The surface that the binder covers is a short helical stretch of a glycosyltransferase family 1 protein from Cyanophyceae, together with nearby loops. The helix displays a tryptophan, a valine and a methionine, bordered by polar and charged side chains, and one loop adds a second tryptophan. The binder is a nanobody (VHH) of 113 residues. All structures here are models, and every verdict on binding is predicted from a computed interface rather than measured.

Target sequence: MPYFLQPFPGDKERSIDLHSRISVSGSGWYRVMRQDAFDKLSSLEQHFKIACRGFVPKKQYLQELFSSKLCFSPFGYGEVCWRDFEAMMTGSLLLKPDMSHLDCYPNVFQPYQTYIPLSWDLSDLDEKVDYYLRHPDERETITRQAFQSMANYFQEQSFPQDSQPFLHRLKLV

Starting nanobody: DVQLVESGGGLVQPGGSLRLSCAASESSFSNVYSAWYRQGPGEQRELVAVISIAGNIDYADSVKGRFTISRDNAKNMVYLLMSNLRPEDTAVYYCNRNGRDPWGQGTQVTVSS

This is the structural model for those sequences.
């Protein structure tokens, strides 16, 4: 919610190549998928400036995203994560395992228009990271479309305007 | 569409061992994650083990130390070696990619005294 009211942040002076601070805790599919993702990030650190290790406070996390050209967002307990929206609203290009199997409505995840789809085995992550770091105009076209899609979606799905005074009475906004 | 065929089930005494096999069609996309599930009589289907194409693994607590999931990427096969079997392991065992439809027929494992 808070990000859709801000102007598009642009791509100026982003010092981090790839942002992906992920946890590998948990069990089952979540843990295995996150471990695969973290292993891949570790192999990429030799070649790119990556923010992927450790925990940082939410404010620093967002500041890092505003300074990141790309954001890699593996699946979480579901295919859609808060990170996906944070990337789109901060102007970081979202790289994410292919979402084409989801029947979301409205769907803000449109391949090569709002995000870059990856193979689920992440075999193309290196190539796509390298490509979109080298093509800033193409990168910004996509991040601008992602930002606009998010802003339009929240405008259409936001709370009714007449409910705002009611929520203020209950001290919930 | 990927077809998954389970085999290797049977009747075994407590403390015995079985090796289940799962054969998949030739789609490499469908082999990124492979898992074994089981459903006992009157129970919900539960995850037993999961393995990724990269070889990362997780097990349900109830089978840790007794079951071993493995894969042979060249043959597009996934296996579940079950050791020290108990009556509560009696179930139909299914292999699946991501816990979603479609499911195969499964293979029955019966552990009986």
């Amino acid at each position: 919610m808070p990000y859709f009211l801000q102007p598009f942040p642009g791509d100026k002076e982003r010092s981090i190549d790839l942002h992906s601070r992920i946890s590998v805790s948990g069990s089952g599919w979540y843990r295995v998928m996150r471990q695969d993702a973290f292993d891949k990030l570790s192999s990429l650190e030799q070649h790119f400036k990556i923010a992927c290790r450790g925990f940082v406070p939410k404010k620093q996390y967002l500041q890092e995203l505003f300074s990141s050209k790309l954001c890699f967002s593996p699946f979480g307990y579901g295919e859609v994560c808060w990170r996906d929206f944070e990337a789109m609203m901060t102007g970081s290009l979202l790289l994410k395992p292919d979402m084409s199997h989801l029947d979301c409505y409205p769907n803000v995840f449109q391949p090569y228009q709002t995000y870059i789809p990856l193979s689920w085995d992440l075999s193309d992550l290196d190539e796509k990271v390298d490509y979109y770091l080298r093509h800033p105009d193409e990168r910004e076209t996509i991040t601008r479309q992602a930002f606009q899609s998010m802003a339009n979606y929240f405008q259409e799905q936001s709370f009714p305007q007449d409910s705002q005074p009611f929520l203020h009475r209950l001290k919930l906004v | 569409d990927v077809q998954l065929v389970e085999s290797g089930g049977g009747l075994v005494q407590p403390g015995g061992s079985l090796r289940l096999s799962c054969a998949a069609s030739e789609s490499s996309f469908s082999n990124v994650y492979s898992a074994w599930y089981r459903q006992g009589p009157g129970e919900q289907r539960e995850l037993v083990a999961v393995i990724s194409i990269a070889g990362n693994i997780d097990y349900a607590d109830s089978v840790k130390g007794r079951f071993t999931i493995s894969r042979d990427n060249a043959k597009n096969m996934v296996y579940l070696l079950m050791s020290n079997l108990r009556p509560e392991d009696t179930a139909v065992y299914y292999c699946n990619r991501n816990g979603r439809d479609p499911w195969g027929q499964g293979t029955q494992v019966t552990v009986s005294s």

Numbering runs sequentially along each chain, without an antibody numbering scheme. At the start, the nanobody's Tyr33 in CDR1 and Val50 in CDR2 lie against target Trp29 and Val32, with Tyr33 also reaching Met33. Binder Ala35 touches Trp29, and framework Tyr37 hydrogen-bonds to it. The nanobody's own Val32 meets target Trp120 and Asp121.

CDR2 supplies most of the polar contacts. Ser52 hydrogen-bonds to target Asp36, Asn56 to Asp36 and Asp39, and Asp58 to the backbone of Gly28, while also forming a salt bridge with Arg31. Each variant is made from, and compared with, the working design, meaning the best one so far. Mutations are always in the nanobody.

The first variant, Y33F+R97I+G99E, is far less likely to bind than the start, by the model. Phe33 keeps the tyrosine's contacts with target Trp29, Val32 and Met33. In CDR3, Ile97 gives up the arginine's faint touch on Trp29, while Glu99 hydrogen-bonds to that tryptophan. Binder Val32 loses target Asp121, but Ser52 and Ile53 gain contacts. These shifts do not explain so large a drop. Removing a positive charge and adding a negative one near an acidic surface may contribute, though the three mutations cannot be separated.

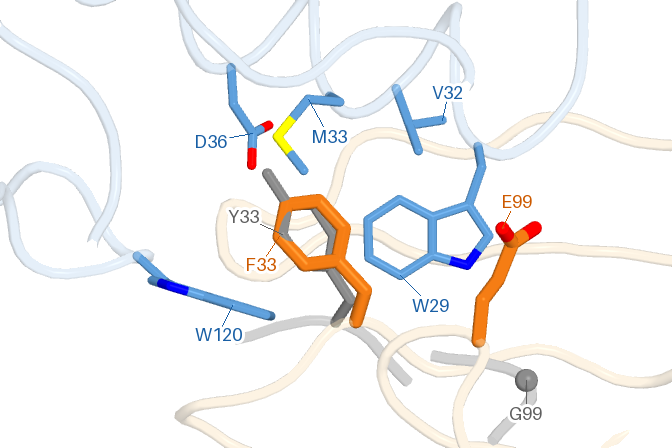
Y33F and G99E near target Trp29, Val32, Met33 and Asp36, with old side chains in gray, new ones in orange and target residues in blue. Dashes in these pictures mark polar contacts in a single prediction; the description keeps to bonds found in a majority of the models.

Y33R alone also makes binding much less likely in the model. The tyrosine ring rests on the nonpolar patch of target Trp29, Val32 and Met33, and with arginine in its place the nanobody cannot be positioned reliably. A flexible, charged side chain is probably a poor substitute for a broad ring on this patch.

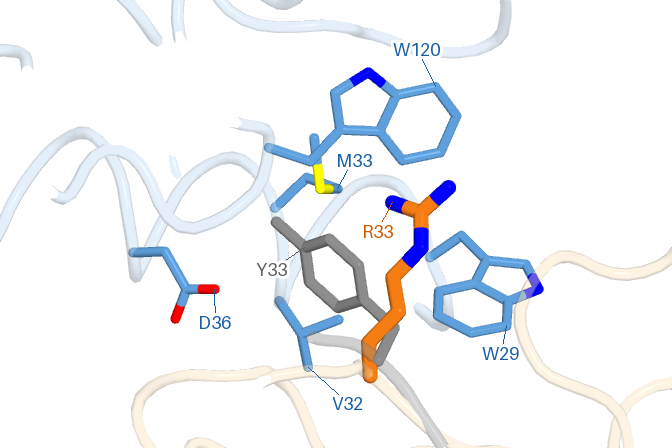
Y33R beside target Trp29, Val32, Met33 and Trp120.

With G99K, the model rates the nanobody more likely to bind. Gly99 in CDR3 only grazes target Trp29, whereas lysine lies against it. Contacts also appear elsewhere: framework Leu47 meets target Gly28 and Trp29, and binder Asn98 meets Trp120. Lysine has a hydrocarbon stem that can cover an aromatic ring and a positive tip that may suit the acidic surroundings. Glutamate also reached Trp29 from here, in a variant that fared badly, so contact alone may not suffice. G99K enters the working design.

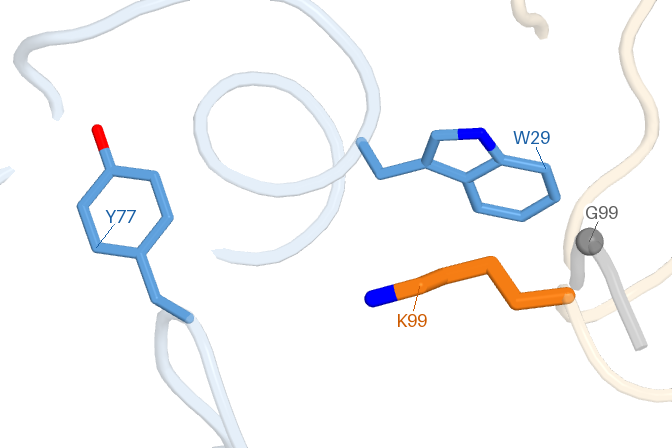
G99K with target Trp29 and Tyr77.

Adding N96F gives a variant that is less likely to bind, according to the model. The phenylalanine, in CDR3, makes a real contact with target Trp29 where asparagine made a marginal one, but binder Lys99 loses its own contact with that ring. In this version of the loop, the two side chains may compete for the tryptophan. The working design keeps Asn96.

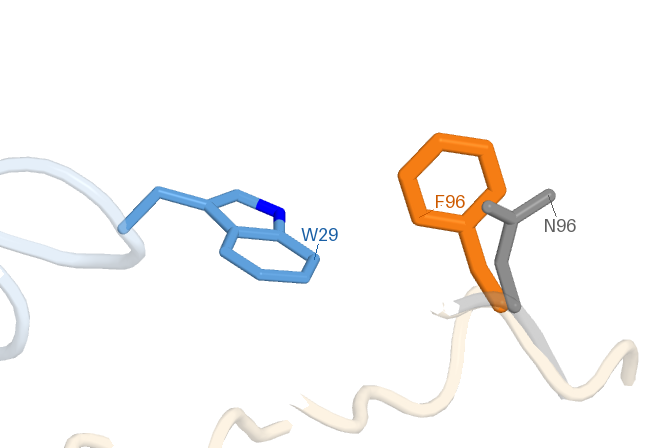
N96F next to target Trp29.

I57K leaves the predicted likelihood of binding about the same. Ile57 in CDR2 merely brushes target Arg31 and Val32, and lysine brushes only Val32. A side chain so little involved can apparently go from nonpolar to charged without much consequence. The mutation is not kept.

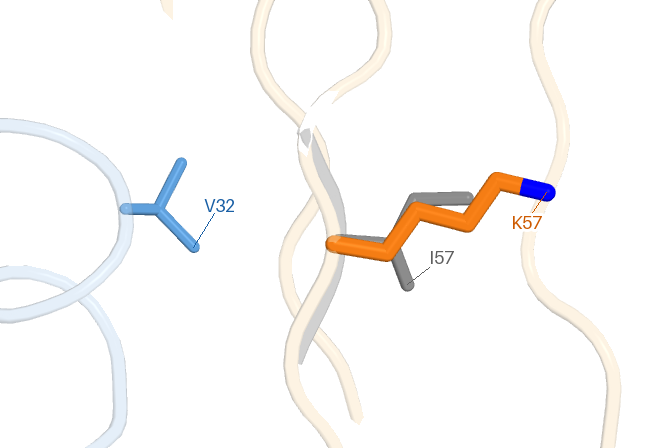
I57K near target Val32.

The model finds V50F+N56S+N98T far less likely to bind, and it settles on no dependable arrangement of the two proteins. All three original residues touch the target: Val50 fits against Gly28, Trp29 and Val32, Asn56 bonds to Asp36 and Asp39, and Asn98 meets Trp120. Phenylalanine could be too bulky for the valine's place, and serine too short to reach both aspartates. Any of the three mutations could be responsible.

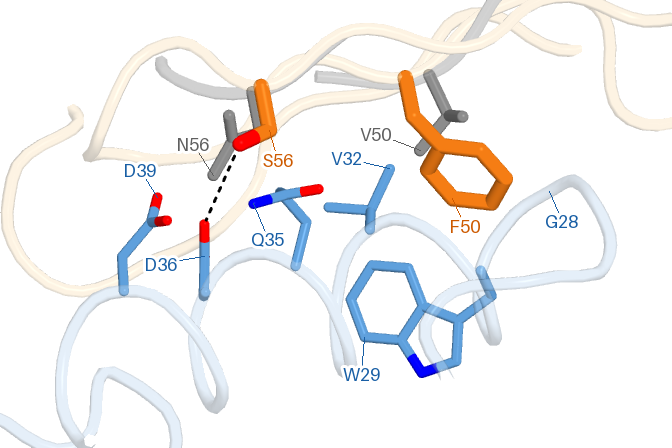
V50F and N56S along the target stretch from Gly28 to Asp39.

For S52K, the predicted chance of binding falls sharply. Ser52 in CDR2 hydrogen-bonds to target Asp36, and one might expect lysine to turn that bond into a salt bridge. Instead, the model loses confidence in the complex altogether. The likely reason is space: serine bonds at close range, and a long side chain may not fit there, however suitable its charge.

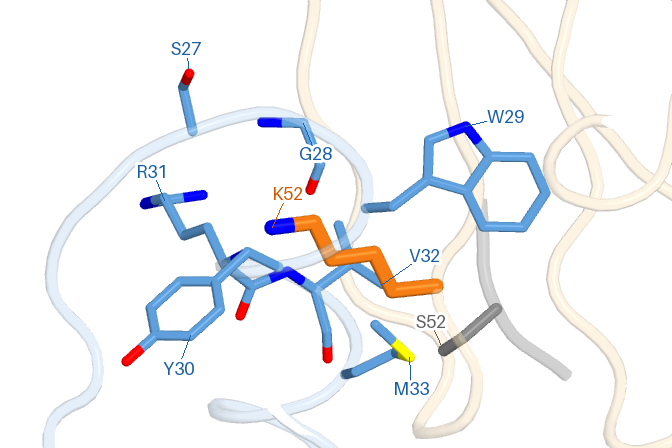
S52K, with the variant laid onto the earlier design's pose, beside target residues Ser27 to Met33.

N96F+R100H+D101G, all in CDR3, comes out more likely to bind by the model. Phe96 again rests against target Trp29, but this time Lys99 keeps its contact and gains a hydrogen bond to the backbone of target Tyr77. His100 touches target His101 and Trp120, as the arginine did, and binder position 101 makes no consistent contact as either aspartate or glycine.

Since N96F alone was unfavorable, the other two mutations, singly or together, must change the balance. Perhaps glycine's flexibility lets the loop accommodate both Phe96 and Lys99. All three are carried forward. In this working design, Lys99 also touches target Met33, and Tyr33 reaches Trp120 and hydrogen-bonds to Asp36.

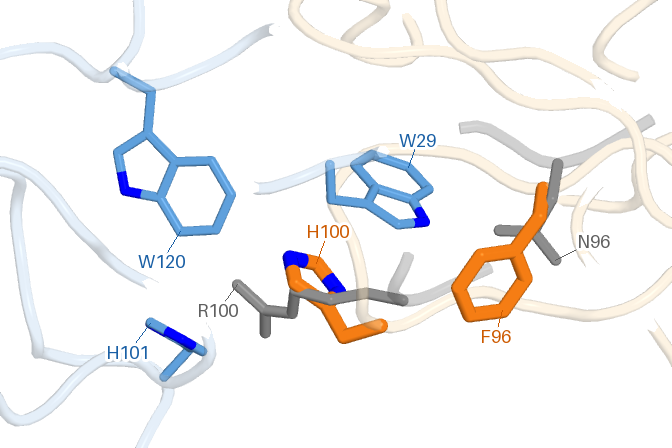
R100H and N96F with target Trp29, His101 and Trp120.

Y33L+S52A+D58I is much less likely to bind in the model's estimate, and yields no trustworthy complex. Each mutation removes a polar group that the interface uses. The hydroxyls of Tyr33 and Ser52 serve target Asp36, and the carboxylate of Asp58 pairs with Arg31. Nonpolar replacements could leave those target charges covered but without partners, though the share of each mutation is unknown.

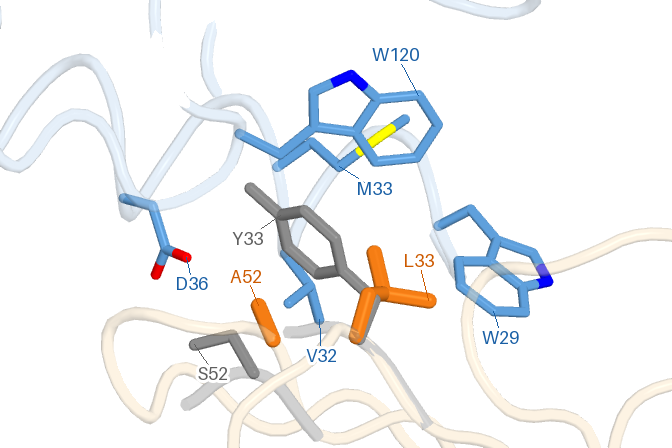
Y33L and S52A, laid onto the earlier design's pose, near target Trp29, Val32, Met33 and Asp36.

A35K+I53W+D58E likewise leaves the nanobody far less likely to bind, by the model. No reliable placement emerges, so only the old contacts can guide us. Ala35 sits against target Trp29, where a lysine may find little room. Ile53, which just skims Asp121, becomes much bulkier. Glu58 preserves the charge facing Arg31, but its extra carbon could upset the bond to the Gly28 backbone. Crowding is a plausible common theme.

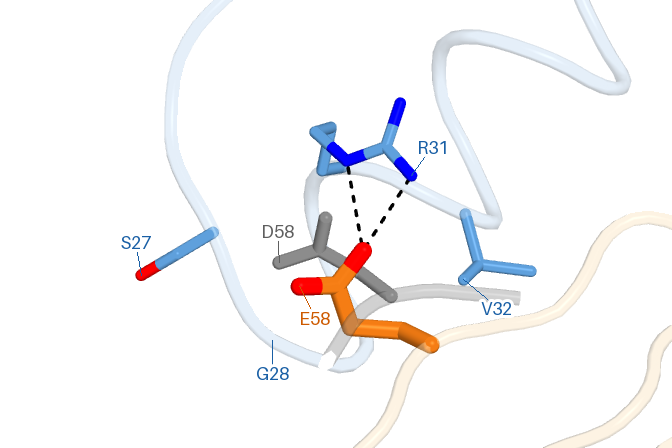
D58E with target Ser27, Gly28, Arg31 and Val32.

After the single mutation S52Q, binding is far less likely in the model. Glutamine is neutral and could in principle donate a hydrogen bond to target Asp36, as serine does, yet the model cannot dock the variant with confidence. Two longer side chains have now failed on their own here, one charged and one not, which points to size as the constraint.

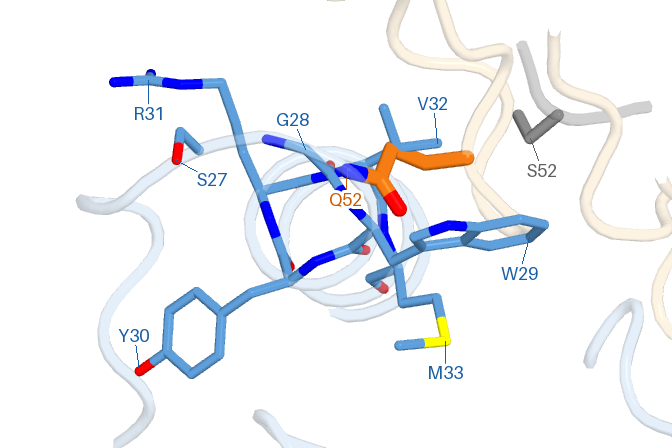
S52Q, laid onto the earlier design's pose, beside target residues Ser27 to Met33.

The prediction for Y33R+V50T+R97F+N98Q is a much lower likelihood of binding. The position of the nanobody is again uncertain. Y33R was already very damaging alone and may be enough to explain this. Thr50 also brings a hydroxyl to the nonpolar contact with target Trp29 and Val32, Phe97 replaces an arginine at the fringe of Trp29, and Gln98 lengthens the side chain that meets Trp120. Little can be concluded about those three individually.

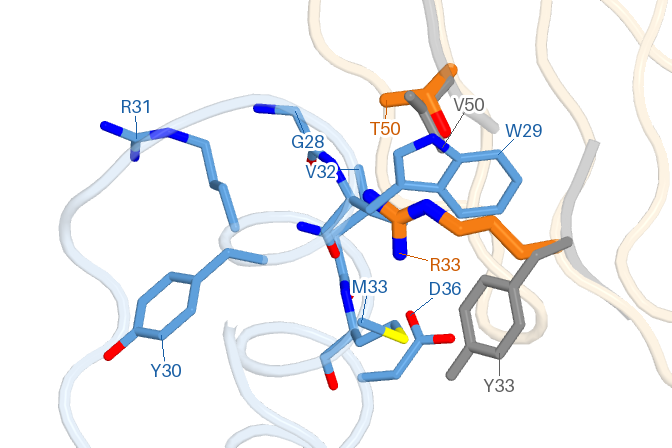
Y33R and V50T, laid onto the earlier design's pose, near target Gly28, Trp29, Val32 and Met33.

S34M+D58A+F96N+H100R is, by the model, considerably less likely to bind. Here the losses can be traced. Ala58 retains a touch on target Gly28 but gives up Ser27, Arg31 and the backbone hydrogen bond. Asn96 only grazes Trp29, and Arg100 keeps target His101 but not Trp120. Binder Val32 lets go of Trp120 and Asp121, and Lys99 of Met33, although Ile53 moves against Asp121. Position 34 in CDR1 stays marginal to Trp29 with either side chain. The interface thins in several places at once, so no single mutation can take the blame.

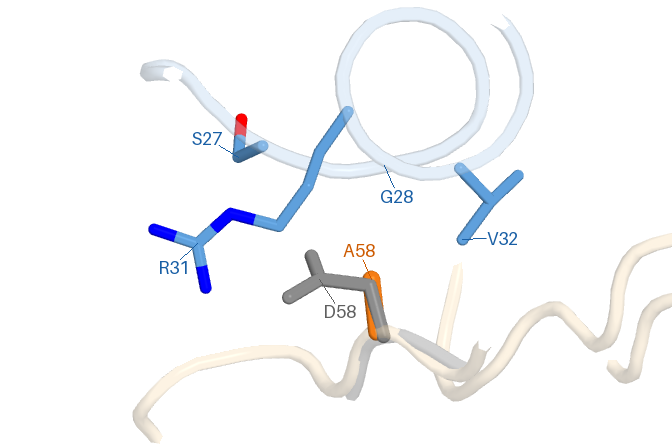
D58A facing target Ser27, Gly28, Arg31 and Val32.

With I53L, the model sees binding as neither more nor less likely. Isoleucine and leucine are nonpolar isomers, and both make only glancing contact with target Asp121 from the edge of CDR2. The working design stays as it is.

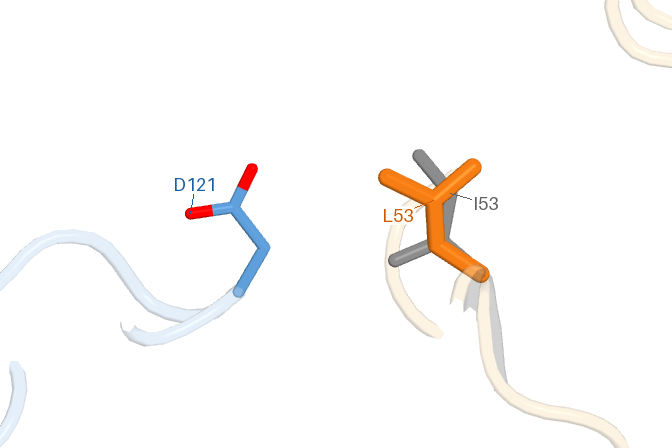
I53L near target Asp121.

Y33F+D58E+N98D+K99E makes the nanobody a far less likely binder in the model, which offers no credible complex. Phe33 lacks the hydroxyl that bonds to target Asp36, and Glu58 lengthens a side chain already well placed at Gly28 and Arg31. Asp98 adds a negative charge where asparagine met Trp120. Glu99 reverses the charge of the lysine and cannot donate a side-chain hydrogen bond to the Tyr77 backbone. As in the first variant, a more negative CDR3 may be repelled by this acidic surface, but Y33F is present both times and clouds that inference.

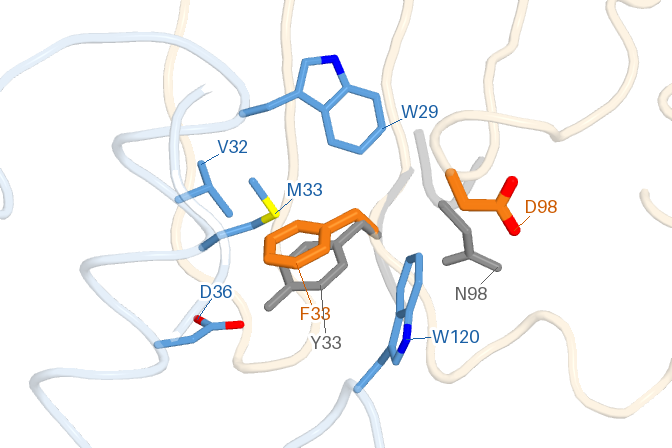
Y33F and N98D, laid onto the earlier design's pose, with target Trp29, Met33, Asp36 and Trp120.

The model also judges Y33F+V50M+D58I+F96S much less likely to bind. With no dependable structure to inspect, we can only consider what is removed. The tyrosine's bond to target Asp36 goes, as do the aspartate's polar links to Gly28 and Arg31. Around Trp29, compact Val50 becomes a longer methionine and the Phe96 ring shrinks to a serine. The polar contacts and the nonpolar center are probably both disturbed.

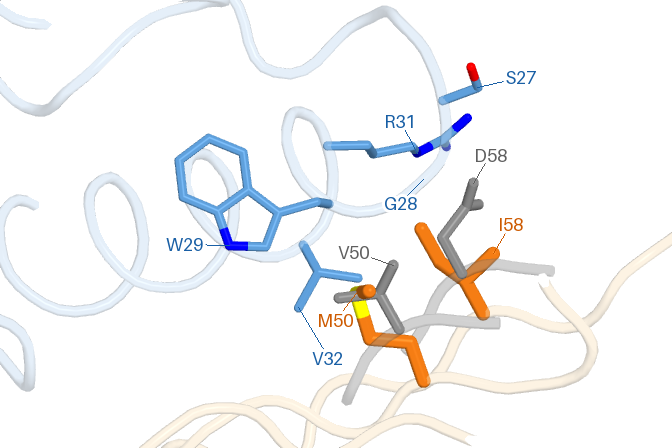
D58I and V50M beside target Ser27, Gly28, Trp29, Arg31 and Val32.

S34M+I53L+I57F+D58N is more likely to bind than the working design, the model predicts. Asn58 loses the salt bridge to target Arg31, yet keeps the contacts with Ser27, Gly28 and Arg31 and the hydrogen bond to the Gly28 backbone. This suggests that aspartate's shape and hydrogen bonding matter more here than its charge. Met34, Leu53 and Phe57 remain at the margins of target Trp29, Asp121 and Val32, respectively.

Elsewhere, binder Tyr37 now leans on Trp29, and His100 trades its contact with Trp120 for a hydrogen bond to target Glu79. I53L alone made no clear difference, and the gain cannot be assigned to any one mutation. All four are kept.

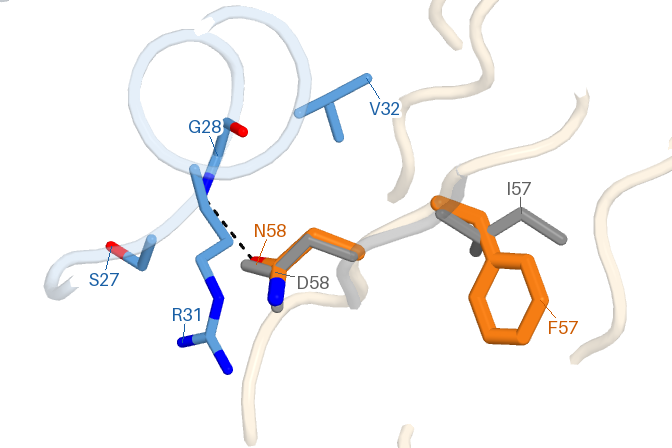
D58N and I57F with target Ser27, Gly28, Arg31 and Val32.

This last variant is the best overall, and differs from the start by S34M+I53L+I57F+D58N+N96F+G99K+R100H+D101G. Its interface is modeled with confidence, and it is predicted to be far more likely to bind than the starting nanobody.

Final nanobody: DVQLVESGGGLVQPGGSLRLSCAASESSFSNVYMAWYRQGPGEQRELVAVISLAGNFNYADSVKGRFTISRDNAKNMVYLLMSNLRPEDTAVYYCFRNKHGPWGQGTQVTVSS

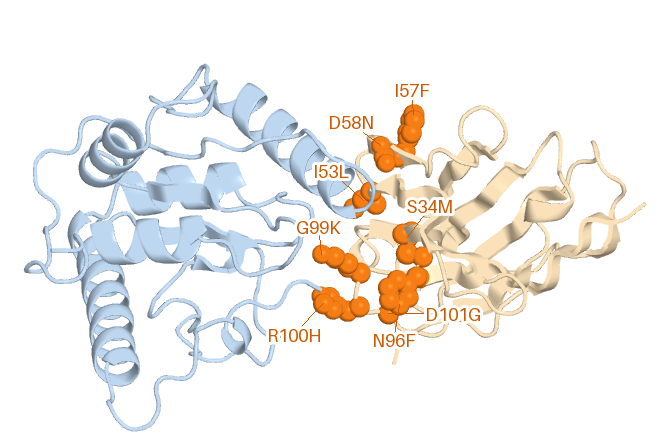
The whole final complex, with the target in pale blue, the binder in pale orange and the side chains that differ from the start as orange spheres.

For this target, the predictions favor a binder that surrounds Trp29 and covers the neighboring Val32 and Met33. Binder Tyr33 is central to that cover, helped by compact Ala35 and Val50 and by framework Tyr37 and Leu47. In CDR3, they favor Lys99, which lies along Trp29 and bonds to the Tyr77 backbone. Phe96 is favored only in the company of His100 and Gly101, with the histidine bonding to target Glu79 and His101. Binder Val32 and Asn98 extend the interface to Trp120.

At the polar rim, the predictions favor short hydrogen-bonding side chains: Ser52 for target Asp36, Asn56 for Asp36 and Asp39, and asparagine or aspartate at 58 for the Gly28 backbone. Binder positions 53 and 57 are peripheral and tolerate some change. The clearest things to avoid are arginine at 33 and long side chains at 52. On weaker evidence, from combined mutations only, the predictions also disfavor other replacements of Tyr33, added bulk at 35 or 50, nonpolar or longer residues at 58, and acidic residues at 98 or 99.